A methionine set among lysines and arginines marked this site on the target, mitochondrial glutathione S-transferase 3 from Macrostomum lignano. Beyond it ran a largely hydrophobic helical surface. Every structure and binding effect here was predicted by computation, and nothing was measured.

The target sequence: MRFLDAINAVNPHLQNGLPKDYGWVVLAGTGGFVVNMHLARQVGLARKKFGVEYPTMYSDSSKEFNCVQRSHQNYLENAPFFYFLLAFGGLQAPRCSAACGALYLLGRIAYARGYSSGDPKKRMRGAFGYIGLLGLLINTLLLGGRMIRAGCGK

The starting minibinder, 87 residues long: SEEERRRRKEILRRAFEIFERKARENEEPLANIVVRSALKWIEAFEGGEFSEEEEEEAERALRRGFRFQFRVFLAEARRQLDEFLEQ

Backbone model:
């Protein structure tokens, strides 16, 4: 109840909690599930190609496998932060945040594909995804600031 | 009154047109600032300096990302304005 009241106070167009168009944020978030499945599959294919048996995480002999594995692990390490910023940034600006989230996820795929090319500098082809993450961060900070001001206006 | 409401909406519409024009004129200067800042952030996060080739590749990708998001932002701002003006 009080959380929903705070959301309505900082965005008077909200009714019953979630903003209009928040469904785009939900769909963008499900994209993260698809990205994880894709990256996990790329690790499995690399295990076959380079002869790296489960449960070995990193090979002593295959730099190419390690790049693929690192790409997946780096995605997983950052996923909680991405989802926090997507969910709350979406409350501030749902369509913009969904686009930012999609851009981030596409960047993670491009980053992984560049890493797996055999030339590590090509991972930077996915750097555009960081613009998406920055946008999510900005929206989340704007939401937090508005919520704080609403509490202080009492 | 409805006449005052209509006049305020027209003022808002014209203000947004000026904002949109100035934003589009400044897309590249803003891109330069954002891209340079993001590149420094990524270098710090990666724990070392990028090679010249890495920096060039990242700069191109970041600029593409900024242009996309900047244009999405403007389109969404216009959509929200139009929705408000039709009330």
């Amino acid at each position: 109840m009080r959380f929903l009241d705070a959301i309505n106070a900082v965005n008077p167009h909200l009714q019953n909690g979630l903003p209009k168009d928040y469904g785009w944020v939900v769909l963008a978030g499900t994209g993260g599930f698809v990205v994880n499945m894709h990256l996990a599959r790329q690790v499995g294919l690399a295990r076959k190609k380079f002869g790296v048996e489960y449960p070995t995480m990193y090979s002593d002999s295959s730099k190419e496998f390690n790049c693929v594995q690192r790409s997946h692990q780096n995605y997983l390490e950052n996923a909680p932060f991405f989802y926090f910023l997507l969910a709350f940034g979406g409350l501030q600006a749902p369509r913009c945040s969904a686009a930012c989230g999609a851009l981030y996820l596409l960047g993670r795929i491009a980053y992984a594909r560049g890493y797996s090319s055999g030339d590590p500098k090509k991972r930077m082809r996915g750097a555009f995804g960081y613009i998406g993450l920055l946008g999510l961060l900005i929206n989340t900070l704007l939401l937090g600031g508005r919520m704080i001001r609403a509490g202080c206006g009492k | 009154s409805e006449e005052e409401r209509r006049r305020r909406k027209e003022i808002l519409r014209r203000a947004f047109e000026i904002f949109e024009r100035k934003a589009r004129e400044n897309e590249e200067p803003l891109a330069n600032i954002v891209v340079r800042s993001a590149l420094k952030w990524i270098e710090a996060f990666e724990g070392g300096e990028f090679s010249e080739e890495e920096e060039e590749e990242a700069e191109r990708a970041l600029r593409r990302g900024f242009r996309f998001q900047f244009r999405v932002f403007l389109a969404e701002a216009r959509r929200q304005l139009d929705e408000f003006l039709e009330q």

Mutations always refer to the binder, and their contact partners to the target.

We began with Trp41Phe + Phe50Leu, which was predicted to boost binding. On the binder's first helix, position 41 moved from Tyr130 to Leu134, while loop residue 50 stayed against Met124. Binder Ile42 and Glu46 also reached Met124, and Phe45 met Tyr130, so the smaller side chains may have let the helix settle closer. This became the baseline.

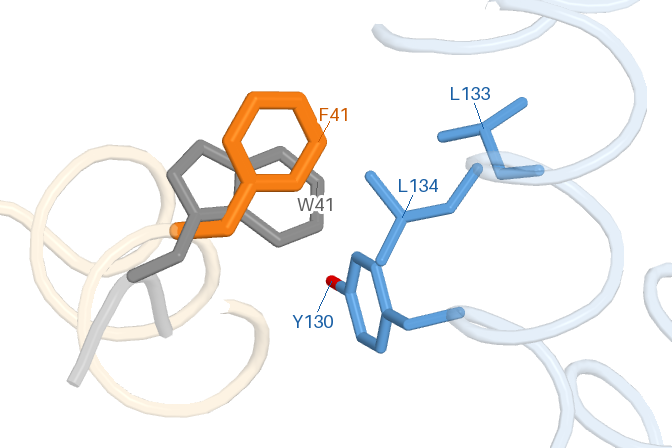
Trp41Phe near Tyr130 and Leu134, with the old side chain gray, the new one orange and target residues blue. Dashes in these pictures mark polar contacts in a single prediction; the text follows the consensus of the predictions, so the two can differ.

Phe45Gln + Glu57Leu outperformed that baseline in silico and was carried forward. Position 45 traded packing on Tyr130 for a hydrogen bond to Asn78. On the second helix, position 57 gave up Met124 and an Arg125 salt bridge to lie against Lys121, whose long carbon stem can suit leucine. Binder Glu54 picked up Met124. Either mutation could have supplied the gain.

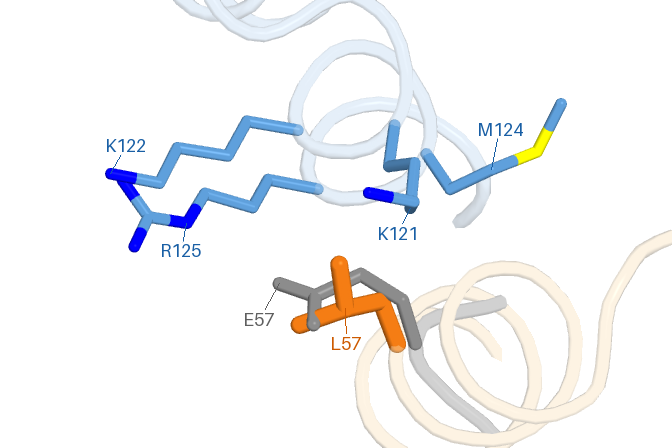
Glu57Leu beside Lys121, Met124 and Arg125.

Glu54Gln + Leu57Pro was predicted to be severely damaging, and no reliable complex emerged. Glu54 had touched Lys121 and Met124 and paired with Arg123. Glutamine removed its charge, while proline probably disrupted the helix.

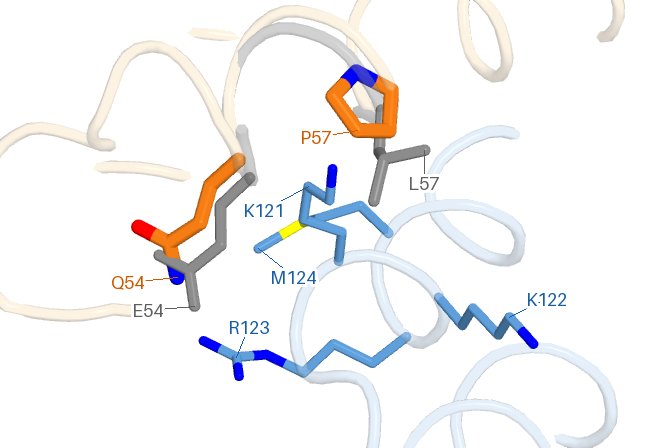
Glu54Gln + Leu57Pro near Lys121, Arg123 and Met124.

Glu53Leu + Glu54Leu was predicted to diminish binding sharply, again without a dependable placement. These glutamates had formed salt bridges to Lys121 and Arg123, which leucines could not replace.

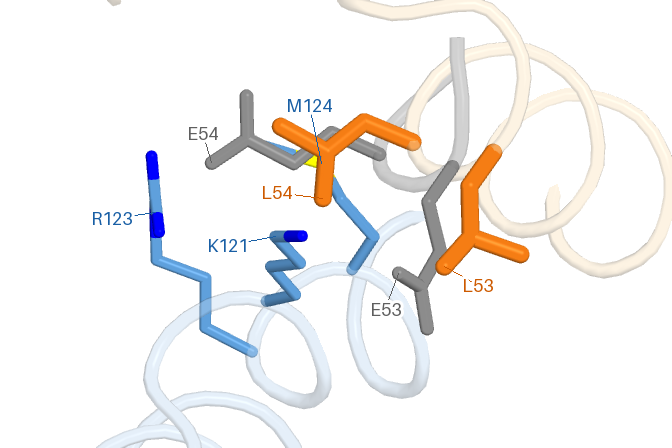
Glu53Leu + Glu54Leu facing Lys121, Arg123 and Met124.

Glu53Asp + Glu54Lys underperformed badly in silico. Asp53 preserved the Lys121 salt bridge, but Lys54 put a positive charge beside Arg123, and binder Gln45 lost its hydrogen bond. Repulsion was a plausible contributor.

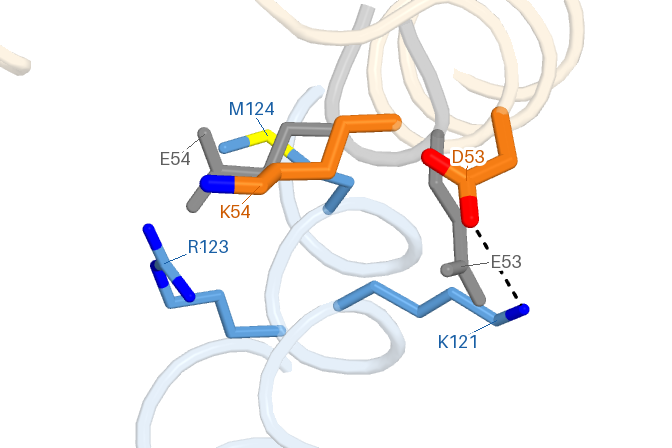
Glu53Asp + Glu54Lys with Lys121, Arg123 and Met124.

For Ala61Tyr + Gly65Met, the prediction was a large loss of binding. Ala61 had nestled against Arg125, Ala127 and Phe128, of which tyrosine kept only Arg125. Met65 pressed on Leu103, Phe128 and Ile131, which glycine had just grazed. The binder shifted and shed contacts at its positions 45, 46 and 53, suggesting that the added bulk pushed the helix out of place.

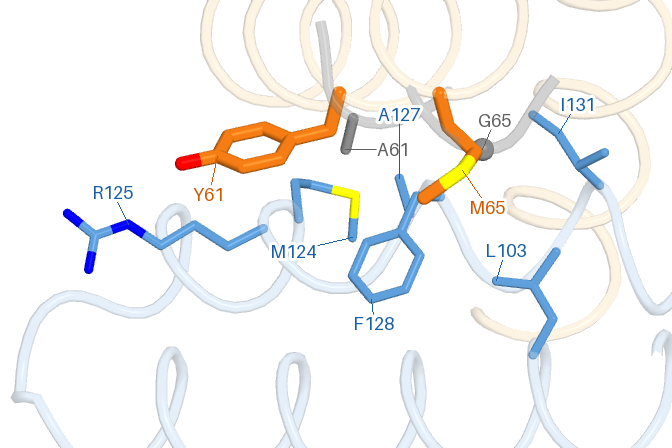
Ala61Tyr + Gly65Met among Leu103, Arg125, Ala127, Phe128 and Ile131.

Even the conservative Glu54Asp + Arg79Lys was predicted to be very damaging. Asp54 retained the glutamate's partners, including Arg123. Lys79 lost the Asp21 salt bridge and the packing on Arg95, yet stayed near that arginine's positive charge. These contacts did not clearly explain so large a drop.

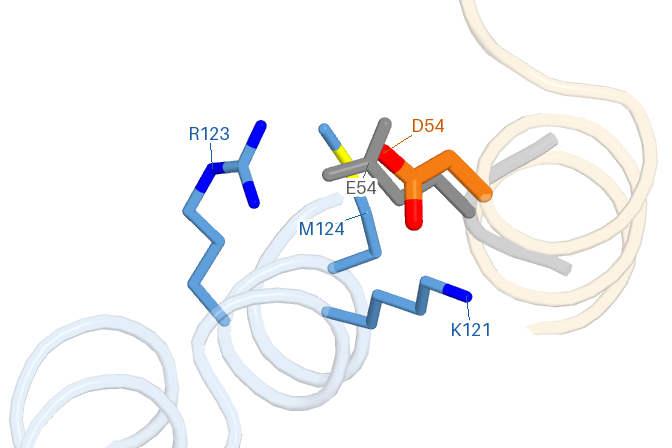
Glu54Asp beside Lys121, Arg123 and Met124.

Ala58Val + Phe66Leu fell far below the baseline in silico, with no trustworthy docking. Ala58 had sat against Met124, whereas Phe66 only brushed Ile131. Branched valine may have crowded the methionine, though losing the phenylalanine could also have mattered.

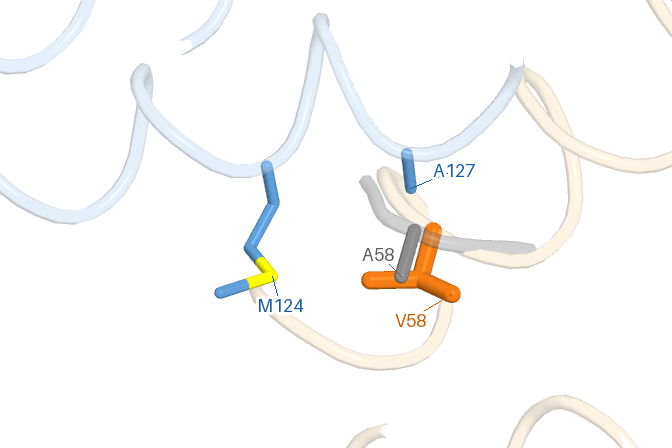
Ala58Val next to Met124 and Ala127.

Ala58Gln + Gly65Met was predicted to diminish binding greatly, leaving the binder's position uncertain. Both mutations put long side chains where tiny ones had faced the target, at Met124 and around Phe128. There was probably too little room.

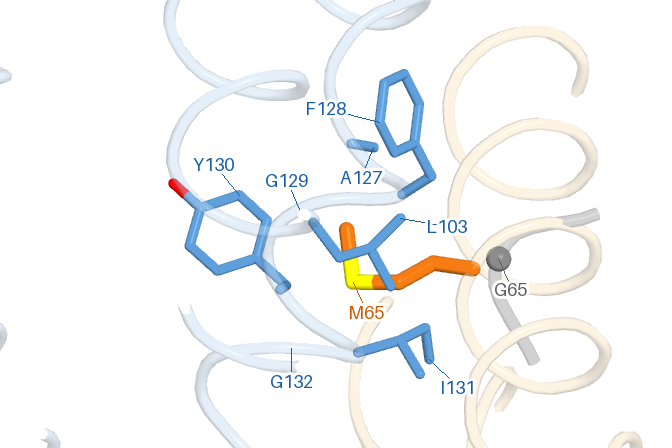
Gly65Met, overlaid on the baseline pose, near Leu103, Phe128 and Ile131.

Ser51Asp + Glu76Lys underperformed in silico, though less drastically. In the loop, Asp51 turned a glancing contact with Lys121 into a salt bridge. But Lys76 no longer rested on Arg95, and neighboring contacts with Leu103, Cys100 and Asp21 vanished. Losses at that end apparently outweighed the new pairing.

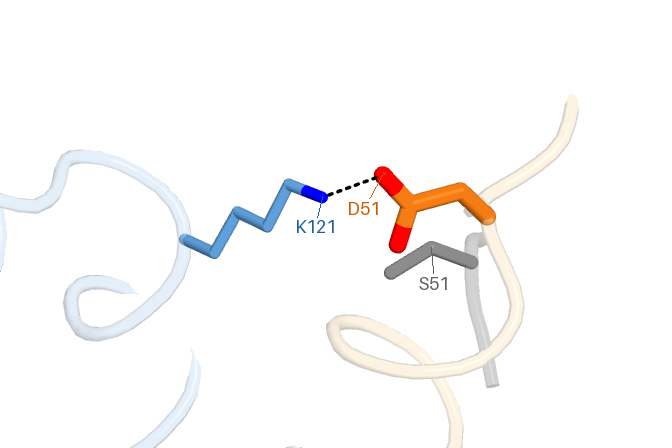
Ser51Asp beside Lys121.

Glu54Tyr + Glu83Gln was predicted to be highly damaging, and the complex could not be placed with confidence. The mutations removed acids that had paired with Arg123 and Lys20, possibly loosening both ends of the binder's second helix.

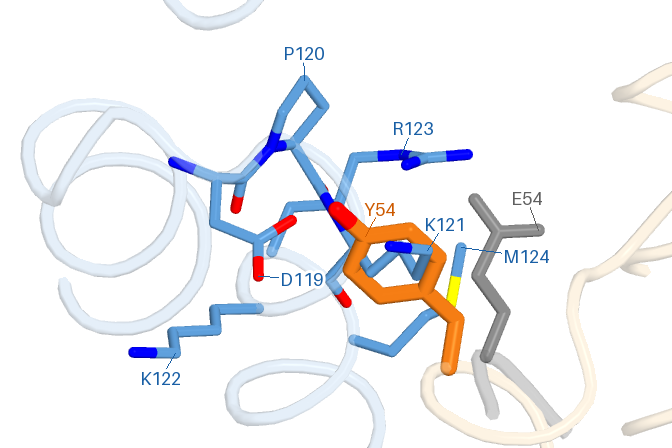
Glu54Tyr, overlaid on the baseline pose, near Lys121, Arg123 and Met124.

With Gln45Tyr + Ala58Met, predicted binding dropped steeply and no convincing arrangement remained. Tyrosine replaced the amide that had bonded to Asn78, and methionine may have been too large for the space against Met124.

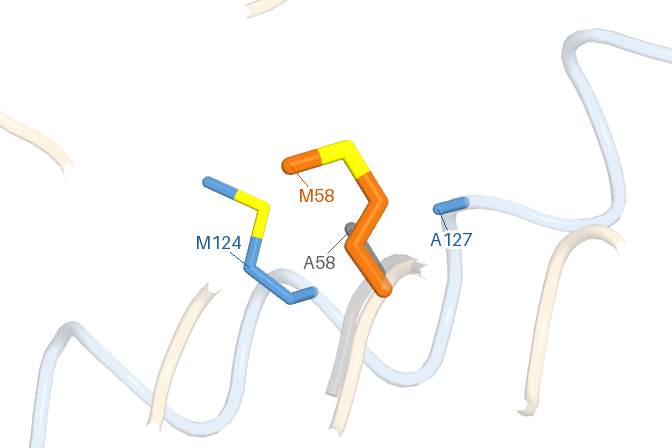
Ala58Met facing Met124 and Ala127.

Ala58Leu + Gln69Ser also underperformed heavily in silico, without a reliable pose. Leucine again enlarged position 58, while small, polar serine was unlikely to cover Cys100, Leu103 and Ile131 as Gln69 had.

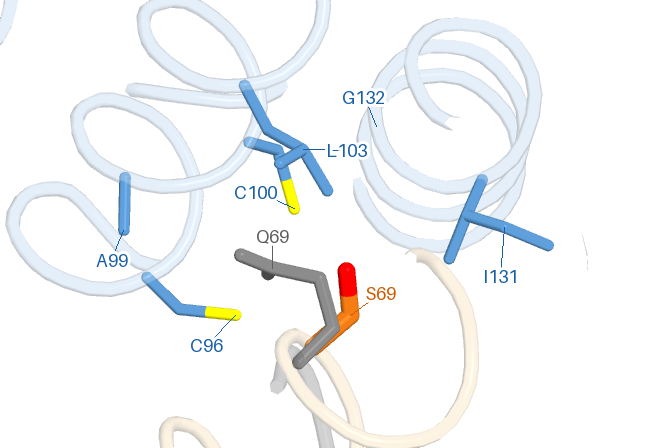
Gln69Ser, overlaid on the baseline pose, near Cys100, Leu103 and Ile131.

Pro29Glu + Gln69Val was predicted to be advantageous and became the baseline. Val69 kept Cys100 and Ile131 but released Leu103. Binder Phe68 gained Ala99, and Val72 gained Cys96 and Ala99, while contacts with Arg95 and Asp21 were lost. A compact nonpolar side chain plausibly suited this greasy patch. Position 29 had no stable target contact before or after, but removing proline could have steadied the first helix.

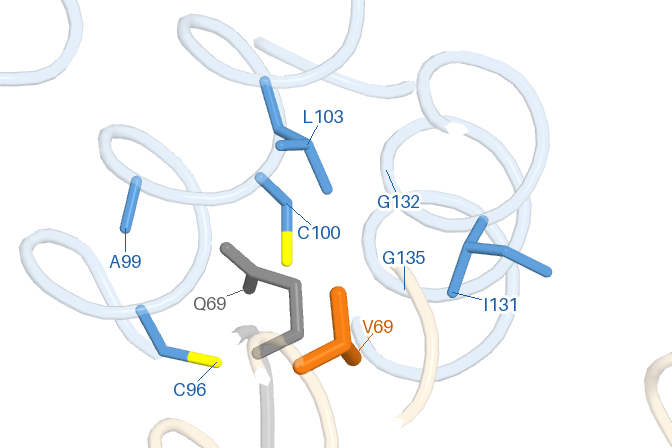
Gln69Val among Cys96, Ala99, Cys100, Leu103 and Ile131.

Glu54Ser + Gly65Glu was predicted to diminish binding severely, and gave no credible complex. Serine could not form the Arg123 salt bridge, and glutamate brought bulk and charge toward hydrophobic Leu103, Phe128 and Ile131.

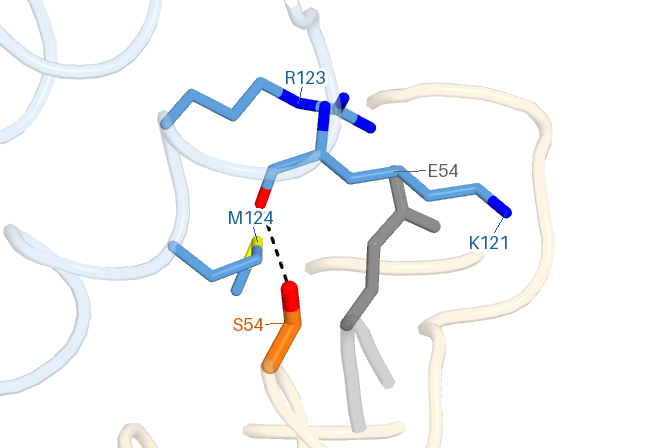
Glu54Ser near Lys121, Arg123 and Met124.

Glu46Phe + Gly65Tyr trailed the baseline by far in silico, its placement unresolved. Glu46 had hydrogen-bonded to Tyr111, paired with Arg123 and touched Met124. Phenylalanine could supply neither polar interaction, and tyrosine probably overfilled the space at 65.

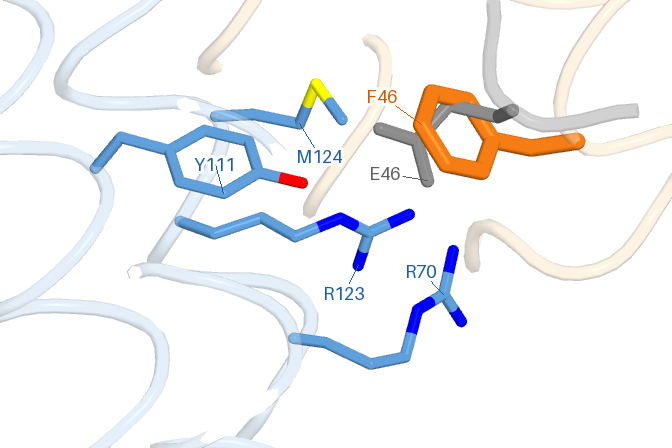
Glu46Phe, overlaid on the baseline pose, near Tyr111, Arg123 and Met124.

Leu62Ile + Glu76Pro was predicted to be strongly damaging. Ile62 still met Ala127 and Ile131, but Pro76 lost the glutamate's contacts with Ala93 and Cys96. Binder Ala61 left Ala127 and Phe128, and Phe68 left Ala99, although the first helix gained some packing. Proline may have distorted the second helix.

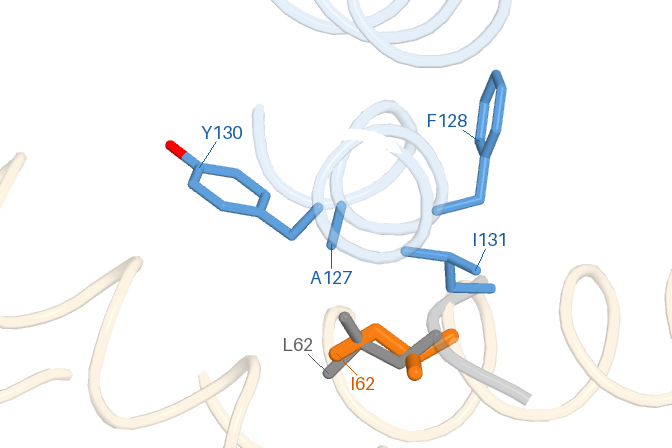
Leu62Ile beside Ala127, Phe128 and Ile131.

The best design therefore carried Pro29Glu + Trp41Phe + Phe45Gln + Phe50Leu + Glu57Leu + Gln69Val. It far outperformed the start in silico, with a confidently modelled interface.

Its sequence: SEEERRRRKEILRRAFEIFERKARENEEELANIVVRSALKFIEAQEGGELSEEEEELAERALRRGFRFVFRVFLAEARRQLDEFLEQ

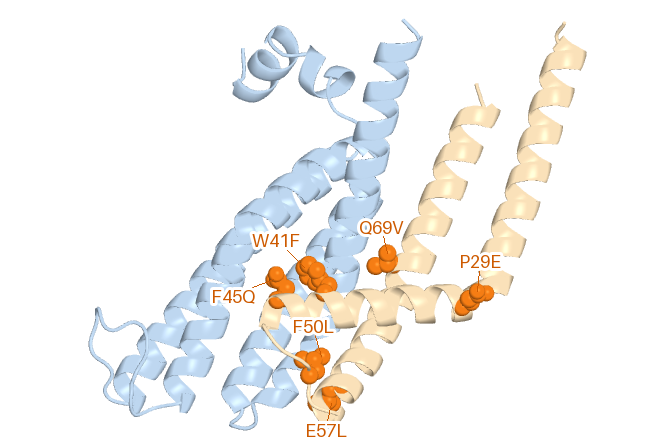
The final complex, with the target pale blue, the binder pale orange and side chains differing from the start as orange spheres.

So what did this target want? Mutations always came in pairs, so any preference at a single position remained an inference. The predictions favored glutamates at binder positions 46, 53 and 54, facing Lys121 and Arg123, with Glu46 also bonding to Tyr111. They favored nonpolar packing around that charged patch: Ile42 and Leu50 on Met124, Leu57 on Lys121, and Phe41, which ended up on Tyr130. Gln45 was retained, although its hydrogen bond was absent from the final model.

Along the second helix, the predictions favored small residues at 58, 61 and 65, followed by hydrophobic cover from Leu62, Phe68, Val69, Val72 and Phe73 across the target's Cys96 to Leu103 and Ala127 to Asn139. They argued against enlarging those small residues, replacing Glu54 even with aspartate, placing lysine at 76, or introducing proline into that helix.